# Substitutions at the interface of a minibinder and a GFA family protein

The starting design was an 88-residue minibinder set against a GFA family protein from a Verrucomicrobiota bacterium, whose sequence here may be a single domain. All structures and effects on binding came from computational prediction rather than measurement.

Target sequence: MEIAGGCLCGGTRYVLKVAPFSLVDCHCHDCRRSCGAPCVTWGSVRRADLIIGGREPRKVAHAGRIRSFAACCGTHLFFEESSDSETIDVTIASLDDPAPFAPQKVIWLEDKLPWVVIDQSLPSFPRSSAEGESKKNKTEKVKKSYKGSNGIEK

Starting design: MRFRERLSPAMRELLRELKKIDIDDDDVLILKSYFHAFGNPFQPTAPSIGAIIELLERIARKFREAGDPEAADVVAELLEIFREELAR

Computed backbone of the complex, before any changes:
């Protein structure tokens, strides 16, 4: 069963061939600013499971990460740790039917706005929820712990 | 005749013909997602109609190259509907 979404104006559409995994609410500064929102719900798929159609999204490189926005209307659609990462993240709110894909954890609480209420039953983390990171990932994380540089990590 | 009333029977006919193309064809997947989105208060805009027209043009070419001009004619009916809507 295909799971589909798109941008505000309909110029860009996408299809997920499988259900997204690693569903998180991210409160980091960069997610807040890039979406103009208090937090962003993300889900991941492998690149081969994401099909994009219509107008090509605009990619913006920031802090070593790539954010894709609809070139027609600006909707934030995708996030990539790098151009060759195995997975790509999708803004769950841009799905046609986002309700089945509730976040399973909350990340970057240290950047959370004080007036935002979170689901206390979910695991929550001051920064990323990643455990057992490689030395390279730890180096990237230290580099990314600079405010506004580390958005979504699983 | 309202856009959706014209679209519904033409879309059903096209969906029957699309079964001749690979089920995982990217253009077919994206086109179906556009058709599904029309069933909510989706209000077509120039960007969405333009994208659909380009998809239909590619699909018509696939049918012509496969030697199925009757299926390409089904696509042409939808092209006319979307081109008229774009012109409004």

The binder's helix 2 lay across the target's strands. Along it, D26 rested on target I51, L29 on target E2, and I30 on a patch formed by target R13, Y14, I51, I52 and G53. Binder S33 hydrogen-bonded to target R13, while Y34 lay against that arginine and hydrogen-bonded to the backbone of target G10 and G11. Further along the binder, loop residue T45 hydrogen-bonded to the backbone of target C9, and P47 and S48 of helix 3 touched target C9 and G10, respectively. Each round modified the working design, meaning the best one found up to that point.

## Helix 2 and the start of helix 3

Round 1 combined D26->W, at the contact with target I51, and H36->R, at a helix 2 position with no lasting contact. The predicted effect on binding was unfavorable. W26 still lay on I51, and R36 formed a salt bridge with target E2. The contacts do not explain the decline, although an exposed salt bridge often gains little because both charges must shed water.

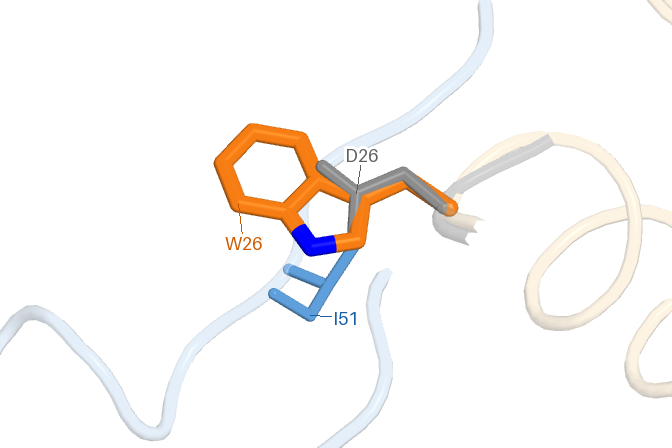
D26->W beside target I51, with the old side chain in gray, the new one in orange and target residues in blue. Throughout, dashed lines are the polar contacts of just the one model drawn; the description keeps to bonds found in a majority of the models.

Round 2 introduced I30->S on the patch around target Y14 and I52, and S33->K at the hydrogen bonds to target R13. With these in place, the binder appeared in the prediction to fall far short of the working design. It could not be placed reliably on the target. Serine probably left the patch uncovered, and lysine may have been repelled by the arginine.

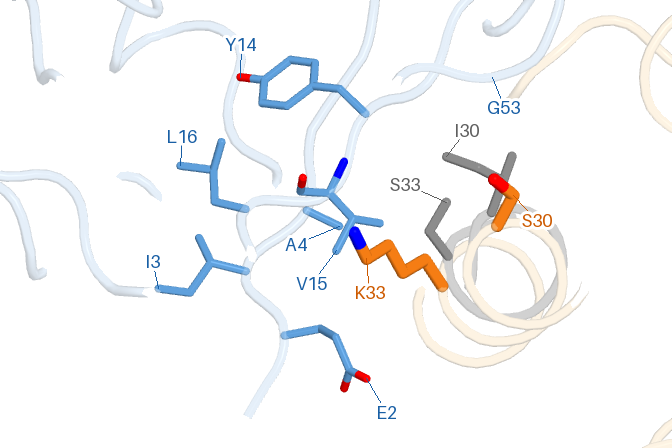
I30->S and S33->K, overlaid on the earlier design's pose, with target E2, A4, Y14, V15 and G53.

In round 3, D26->T altered the contact with target I51 and S48->T the contact with target G10. The variant's predicted engagement with the target faded. Both threonines kept those contacts, and T48 added a hydrogen bond to the backbone of target C9, so the contacts offered no clear reason for the loss.

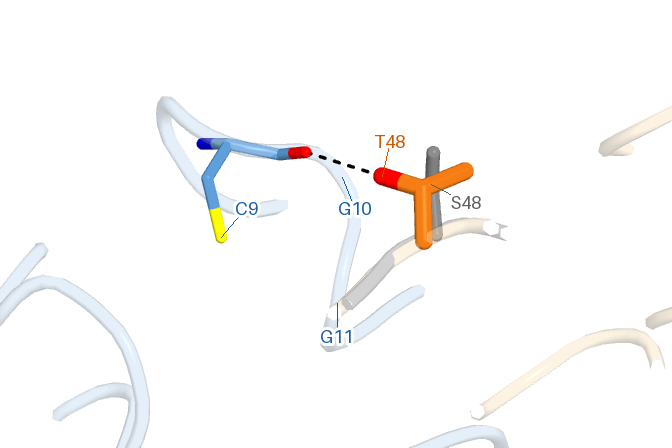
S48->T with target C9, G10 and G11.

## The target loop from C9 to G11

Round 4 paired Y34->Q, at the residue linking target G10, G11 and R13, with S48->M over target G10. The binder carrying them greatly underperformed the working design in modelled binding. No dependable binding mode emerged. Glutamine can donate hydrogen bonds, but it may have been a poor replacement for a rigid ring lying against the arginine.

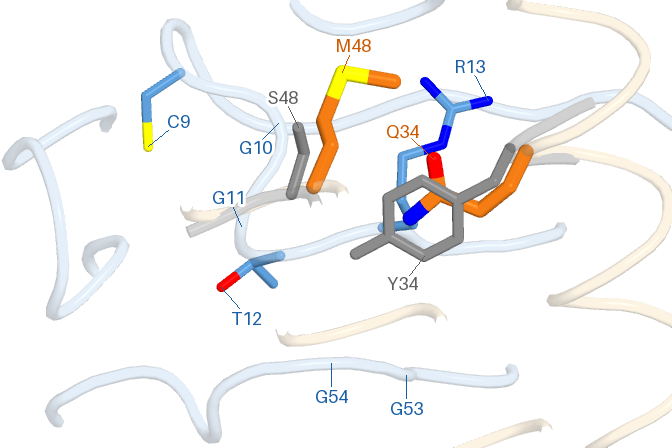
Y34->Q and S48->M with target C9, G10, G11 and R13.

Round 5 evaluated D26->L, next to target I51, together with Y34->H, at the hydrogen bonds to the target's G10 and G11. The prediction was strongly unfavorable. The binder's position on the target became uncertain. Histidine is aromatic but shorter than tyrosine, and perhaps could not reach the loop backbone.

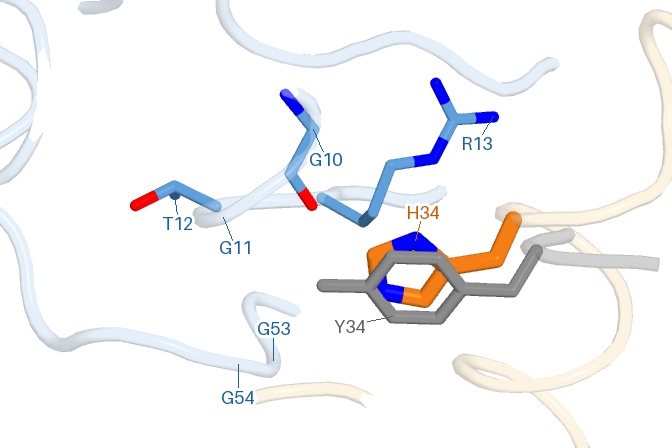
Y34->H with target G10, G11 and R13.

Round 6 made Y34->L, at the same contact with the glycine loop and target R13, and F42->Y, in a binder loop that did not regularly touch the target. This binder was expected to bind much less well than the working design. Its placement was again unresolved. Leucine offers nonpolar surface but no side-chain hydrogen bond, a likely drawback opposite exposed backbone.

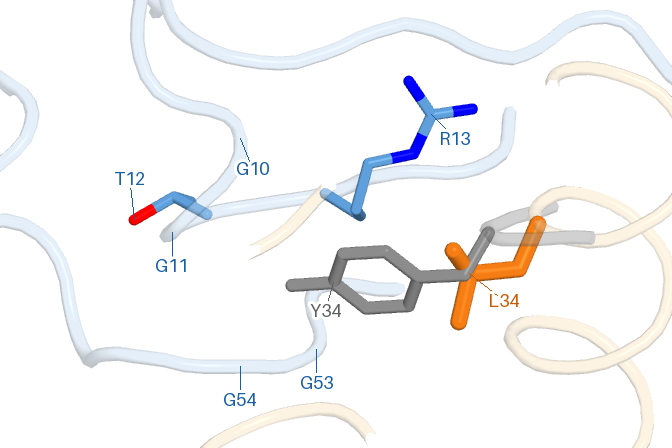
Y34->L with target G10, G11 and R13.

In round 7, Y34->W replaced the tyrosine spanning target G10, G11 and R13, and A37->P replaced a helix 2 alanine that only grazed R13. Computed engagement fell sharply. No convincing complex was obtained. Tryptophan is wider than tyrosine and holds its donor elsewhere, while proline tends to disrupt a helix from within, so either could have been responsible.

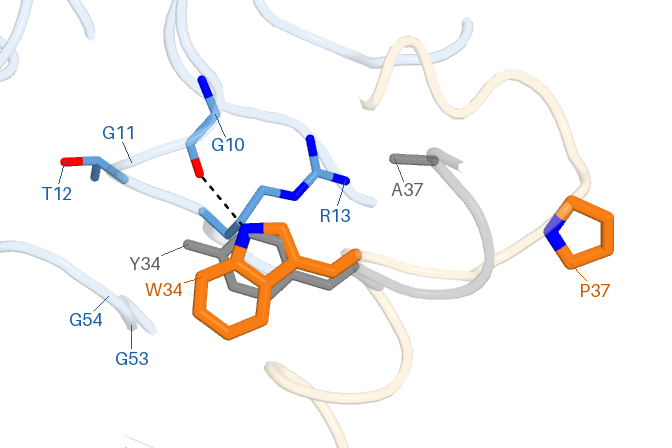
Y34->W and A37->P with target G10, G11 and R13.

Round 8 combined A37->L, at the fringe of target R13, with S48->M over target G10. The resulting binder outperformed the working design in predicted binding, and both substitutions were carried forward. L37 settled against R13, M48 lay on G10, and binder T45 gained a packing contact with target C9, although Y34 lost its hydrogen bond to target G11. The larger nonpolar side chains plausibly covered more of the arginine's aliphatic stem and of the glycine, which has no side chain to shield it. Their shares could not be separated, but the result suggested that Y34->Q had been the main liability in round 4.

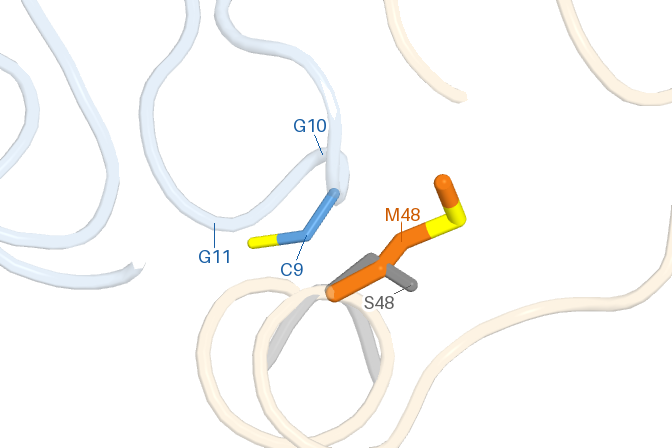
S48->M with target C9, G10 and G11.

## The margins of the interface and target R13

Round 9 evaluated S8->L, in helix 1 and without a regular target contact, alongside D26->P, at the residue resting on target I51. The predicted effect was favorable, and this variant became the working design. L8 made no regular contact either, and P26 only brushed I51, so new contacts did not account for the gain. Proline is often well suited near the start of a helix and may have steadied helix 2, but a contribution from L8 could not be excluded.

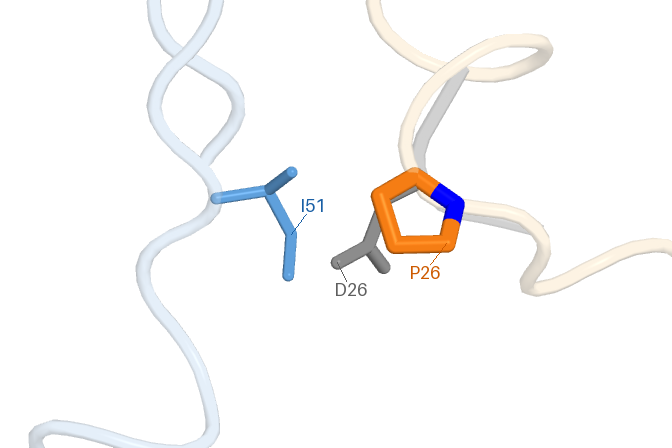
D26->P beside target I51.

Round 10 introduced L37->R against target R13 and M48->Q over target G10. With this pair, the binder appeared in the model to trail the working design by a wide margin. R37 made no lasting contact, and although Q48 stayed on G10, binder T45 no longer packed against target C9. Repulsion between the arginines and the loss of nonpolar cover were both plausible causes.

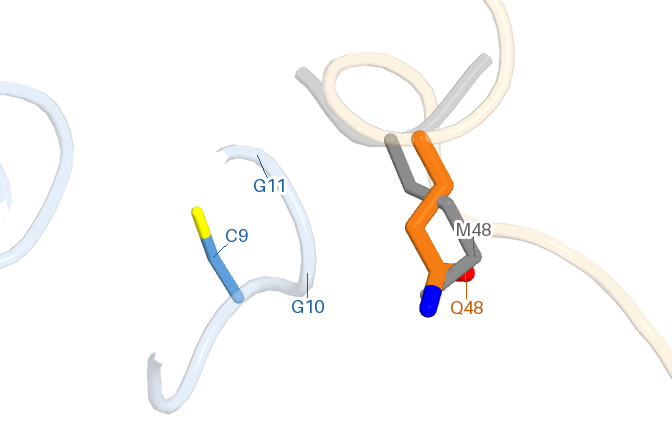
M48->Q with target C9, G10 and G11.

Round 11 changed the serine hydrogen-bonded to target R13 and the leucine lying against it, through S33->Y and L37->E. Predicted engagement weakened greatly. The binder had no well-defined position, even though glutamate might in principle have paired with the arginine. Tyrosine may have been too bulky for the serine's place, and glutamate gave up the leucine's nonpolar surface.

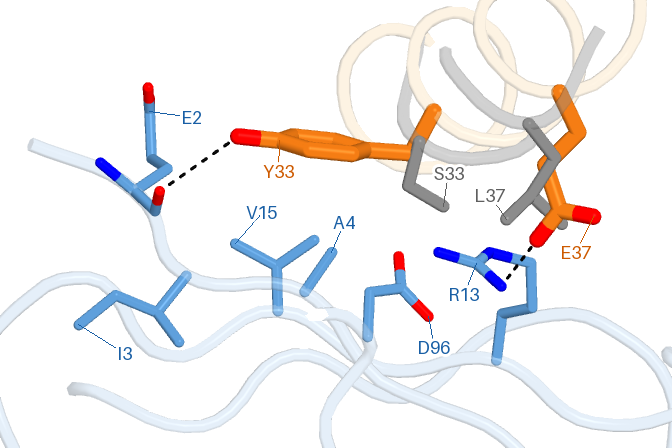
S33->Y and L37->E with target A4, R13, V15 and D96.

In round 12, D24->T replaced a loop residue in marginal contact with target K17, and S33->E replaced the hydrogen-bonding partner of target R13. This binder was computed to bind far less well than the working design. T24 lost touch with the target, and E33 lay against target A4 and V15 without bonding to R13. The longer side chain probably could not reproduce the serine's geometry, despite its complementary charge.

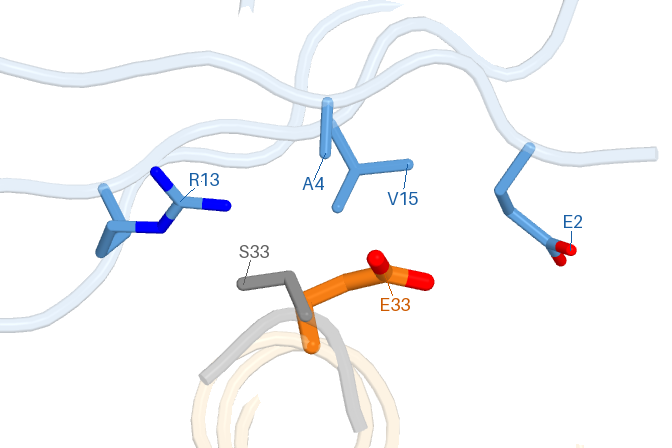
S33->E with target E2, A4, R13 and V15.

## The contact with target C9

Round 13 evaluated F35->G, at a helix 2 position with no persistent contact, and P47->D, where proline rested on target C9. The prediction was unfavorable. G35 remained out of contact, while D47 exchanged C9 for packing on target C72 and a salt bridge with target R55. These may not have made up for the proline's fit, and glycine may also have loosened helix 2.

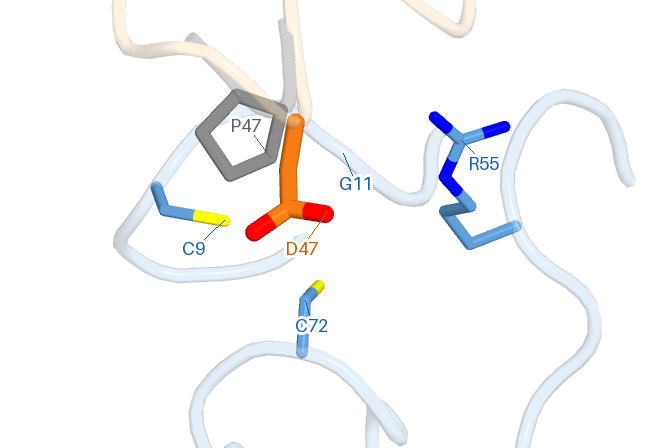
P47->D with target C9, G11, R55 and C72.

Round 14 made L37->F against target R13 and P47->A against target C9. With both present, the binder was expected to underperform the working design. F37 remained on R13, but binder S33 lost its backbone hydrogen bond to that residue, and A47 only skimmed target C9 and G11. The phenyl ring may have shifted the helix, while alanine seemed too small to replace the proline ring.

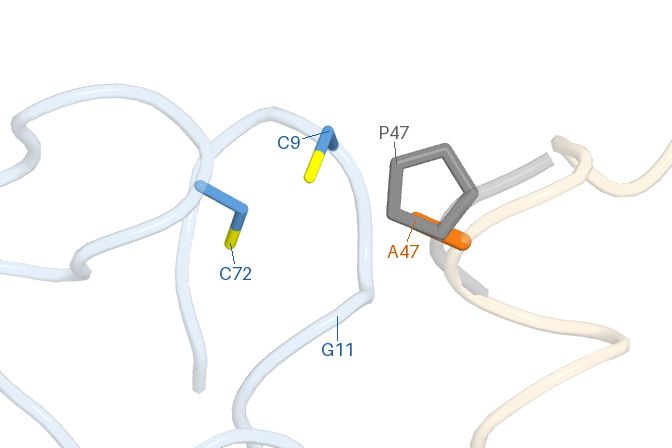
P47->A with target C9, G11 and C72.

## The face of helix 2 over the target strands

Round 15 paired Y34->H, at the residue touching target G10 and R13, with L37->V, also on R13. Modelled engagement dropped steeply. H34 stayed against R13 but lost both the hydrogen bond and the packing with G10, and V37 made only glancing contact with target R13 and D96. Both side chains were apparently too short, in keeping with the reading of round 5.

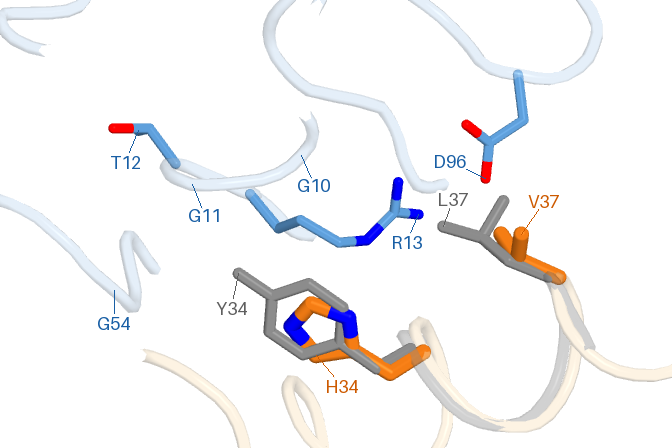
Y34->H and L37->V with target G10, G11, R13 and D96.

Round 16 introduced S33->D and L37->Y, replacing a hydrogen-bonding and a packing partner of target R13. The binder carrying them fell far below the working design in predicted binding. D33 formed a salt bridge with R13 and touched target V15, but sat close to the like charge of target D96. Y37 lay on R13, and binder A51 gained contact with target G54, whereas I30 came away from target R13 and Y14. Charge repulsion and a displaced helix may have outweighed the salt bridge.

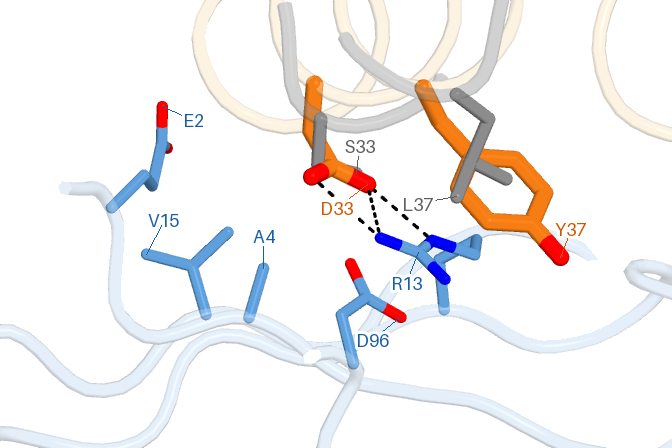
S33->D and L37->Y with target R13, V15 and D96.

Round 17 evaluated D24->L, at the faint contact with target K17, and I30->L, on the strand patch of target R13, Y14 and I51 to G53. The predicted effect was unfavorable. L24 made no lasting contact, and L30 kept I51, I52 and G53 but lost R13 and Y14. Binder P26 settled onto target I51, while S33 lost its backbone hydrogen bond to R13. Isoleucine's branch close to the backbone probably suited the patch better than leucine's more distant fork.

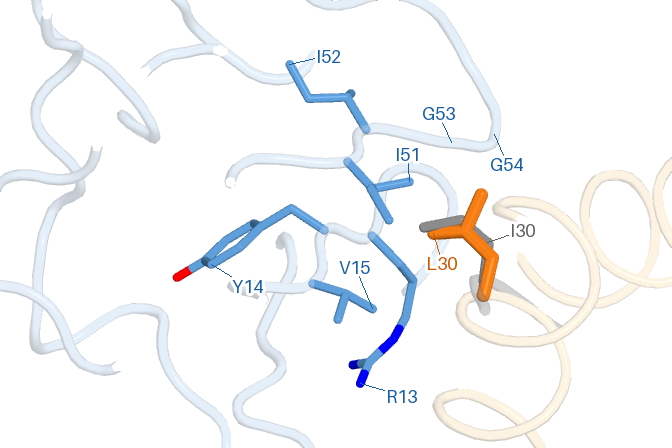
I30->L with target R13, Y14, I51, I52 and G53.

## The resulting interface

The best design overall was that of round 9, carrying S8->L, D26->P, A37->L and S48->M. It had a confidently modelled interface and was predicted to bind far better than the starting design.

Final design: MRFRERLLPAMRELLRELKKIDIDDPDVLILKSYFHLFGNPFQPTAPMIGAIIELLERIARKFREAGDPEAADVVAELLEIFREELAR

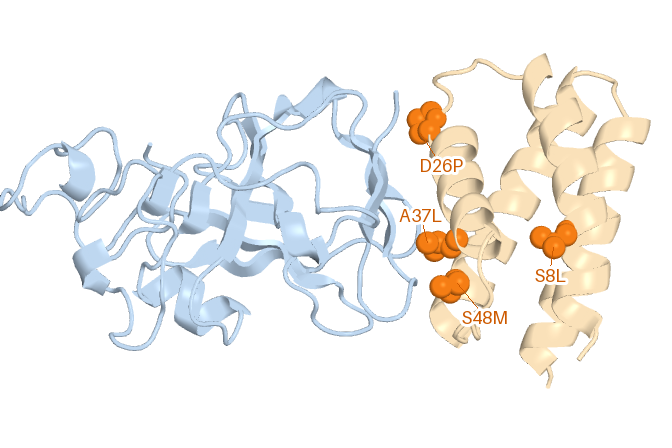
The final complex, with the target in pale blue, the binder in pale orange and side chains that differ from the start as orange spheres.

Because substitutions came in pairs, the preferences at single positions remained inferences. The predictions favored a binder that surrounded target R13 with uncharged side chains: a small hydrogen-bonding serine at 33, a tyrosine at 34 long enough to reach the backbone of target G10, and a leucine at 37. They also favored isoleucine at 30 on the strand patch around target Y14 and I52. At the target's C9 and G10, the preferred design had T45 hydrogen-bonded to backbone, with proline at 47 and methionine at 48 providing nonpolar cover. Proline at 26 was accommodated despite little direct contact.

The predictions disfavored variants with charged or aromatic residues at 33 or 37, shorter side chains at 30 or 47, or any of the replacements tried for Y34. Every variant that gained a salt bridge was predicted to bind less well, suggesting that this surface rewarded close fit and well-placed hydrogen bonds more than added charge.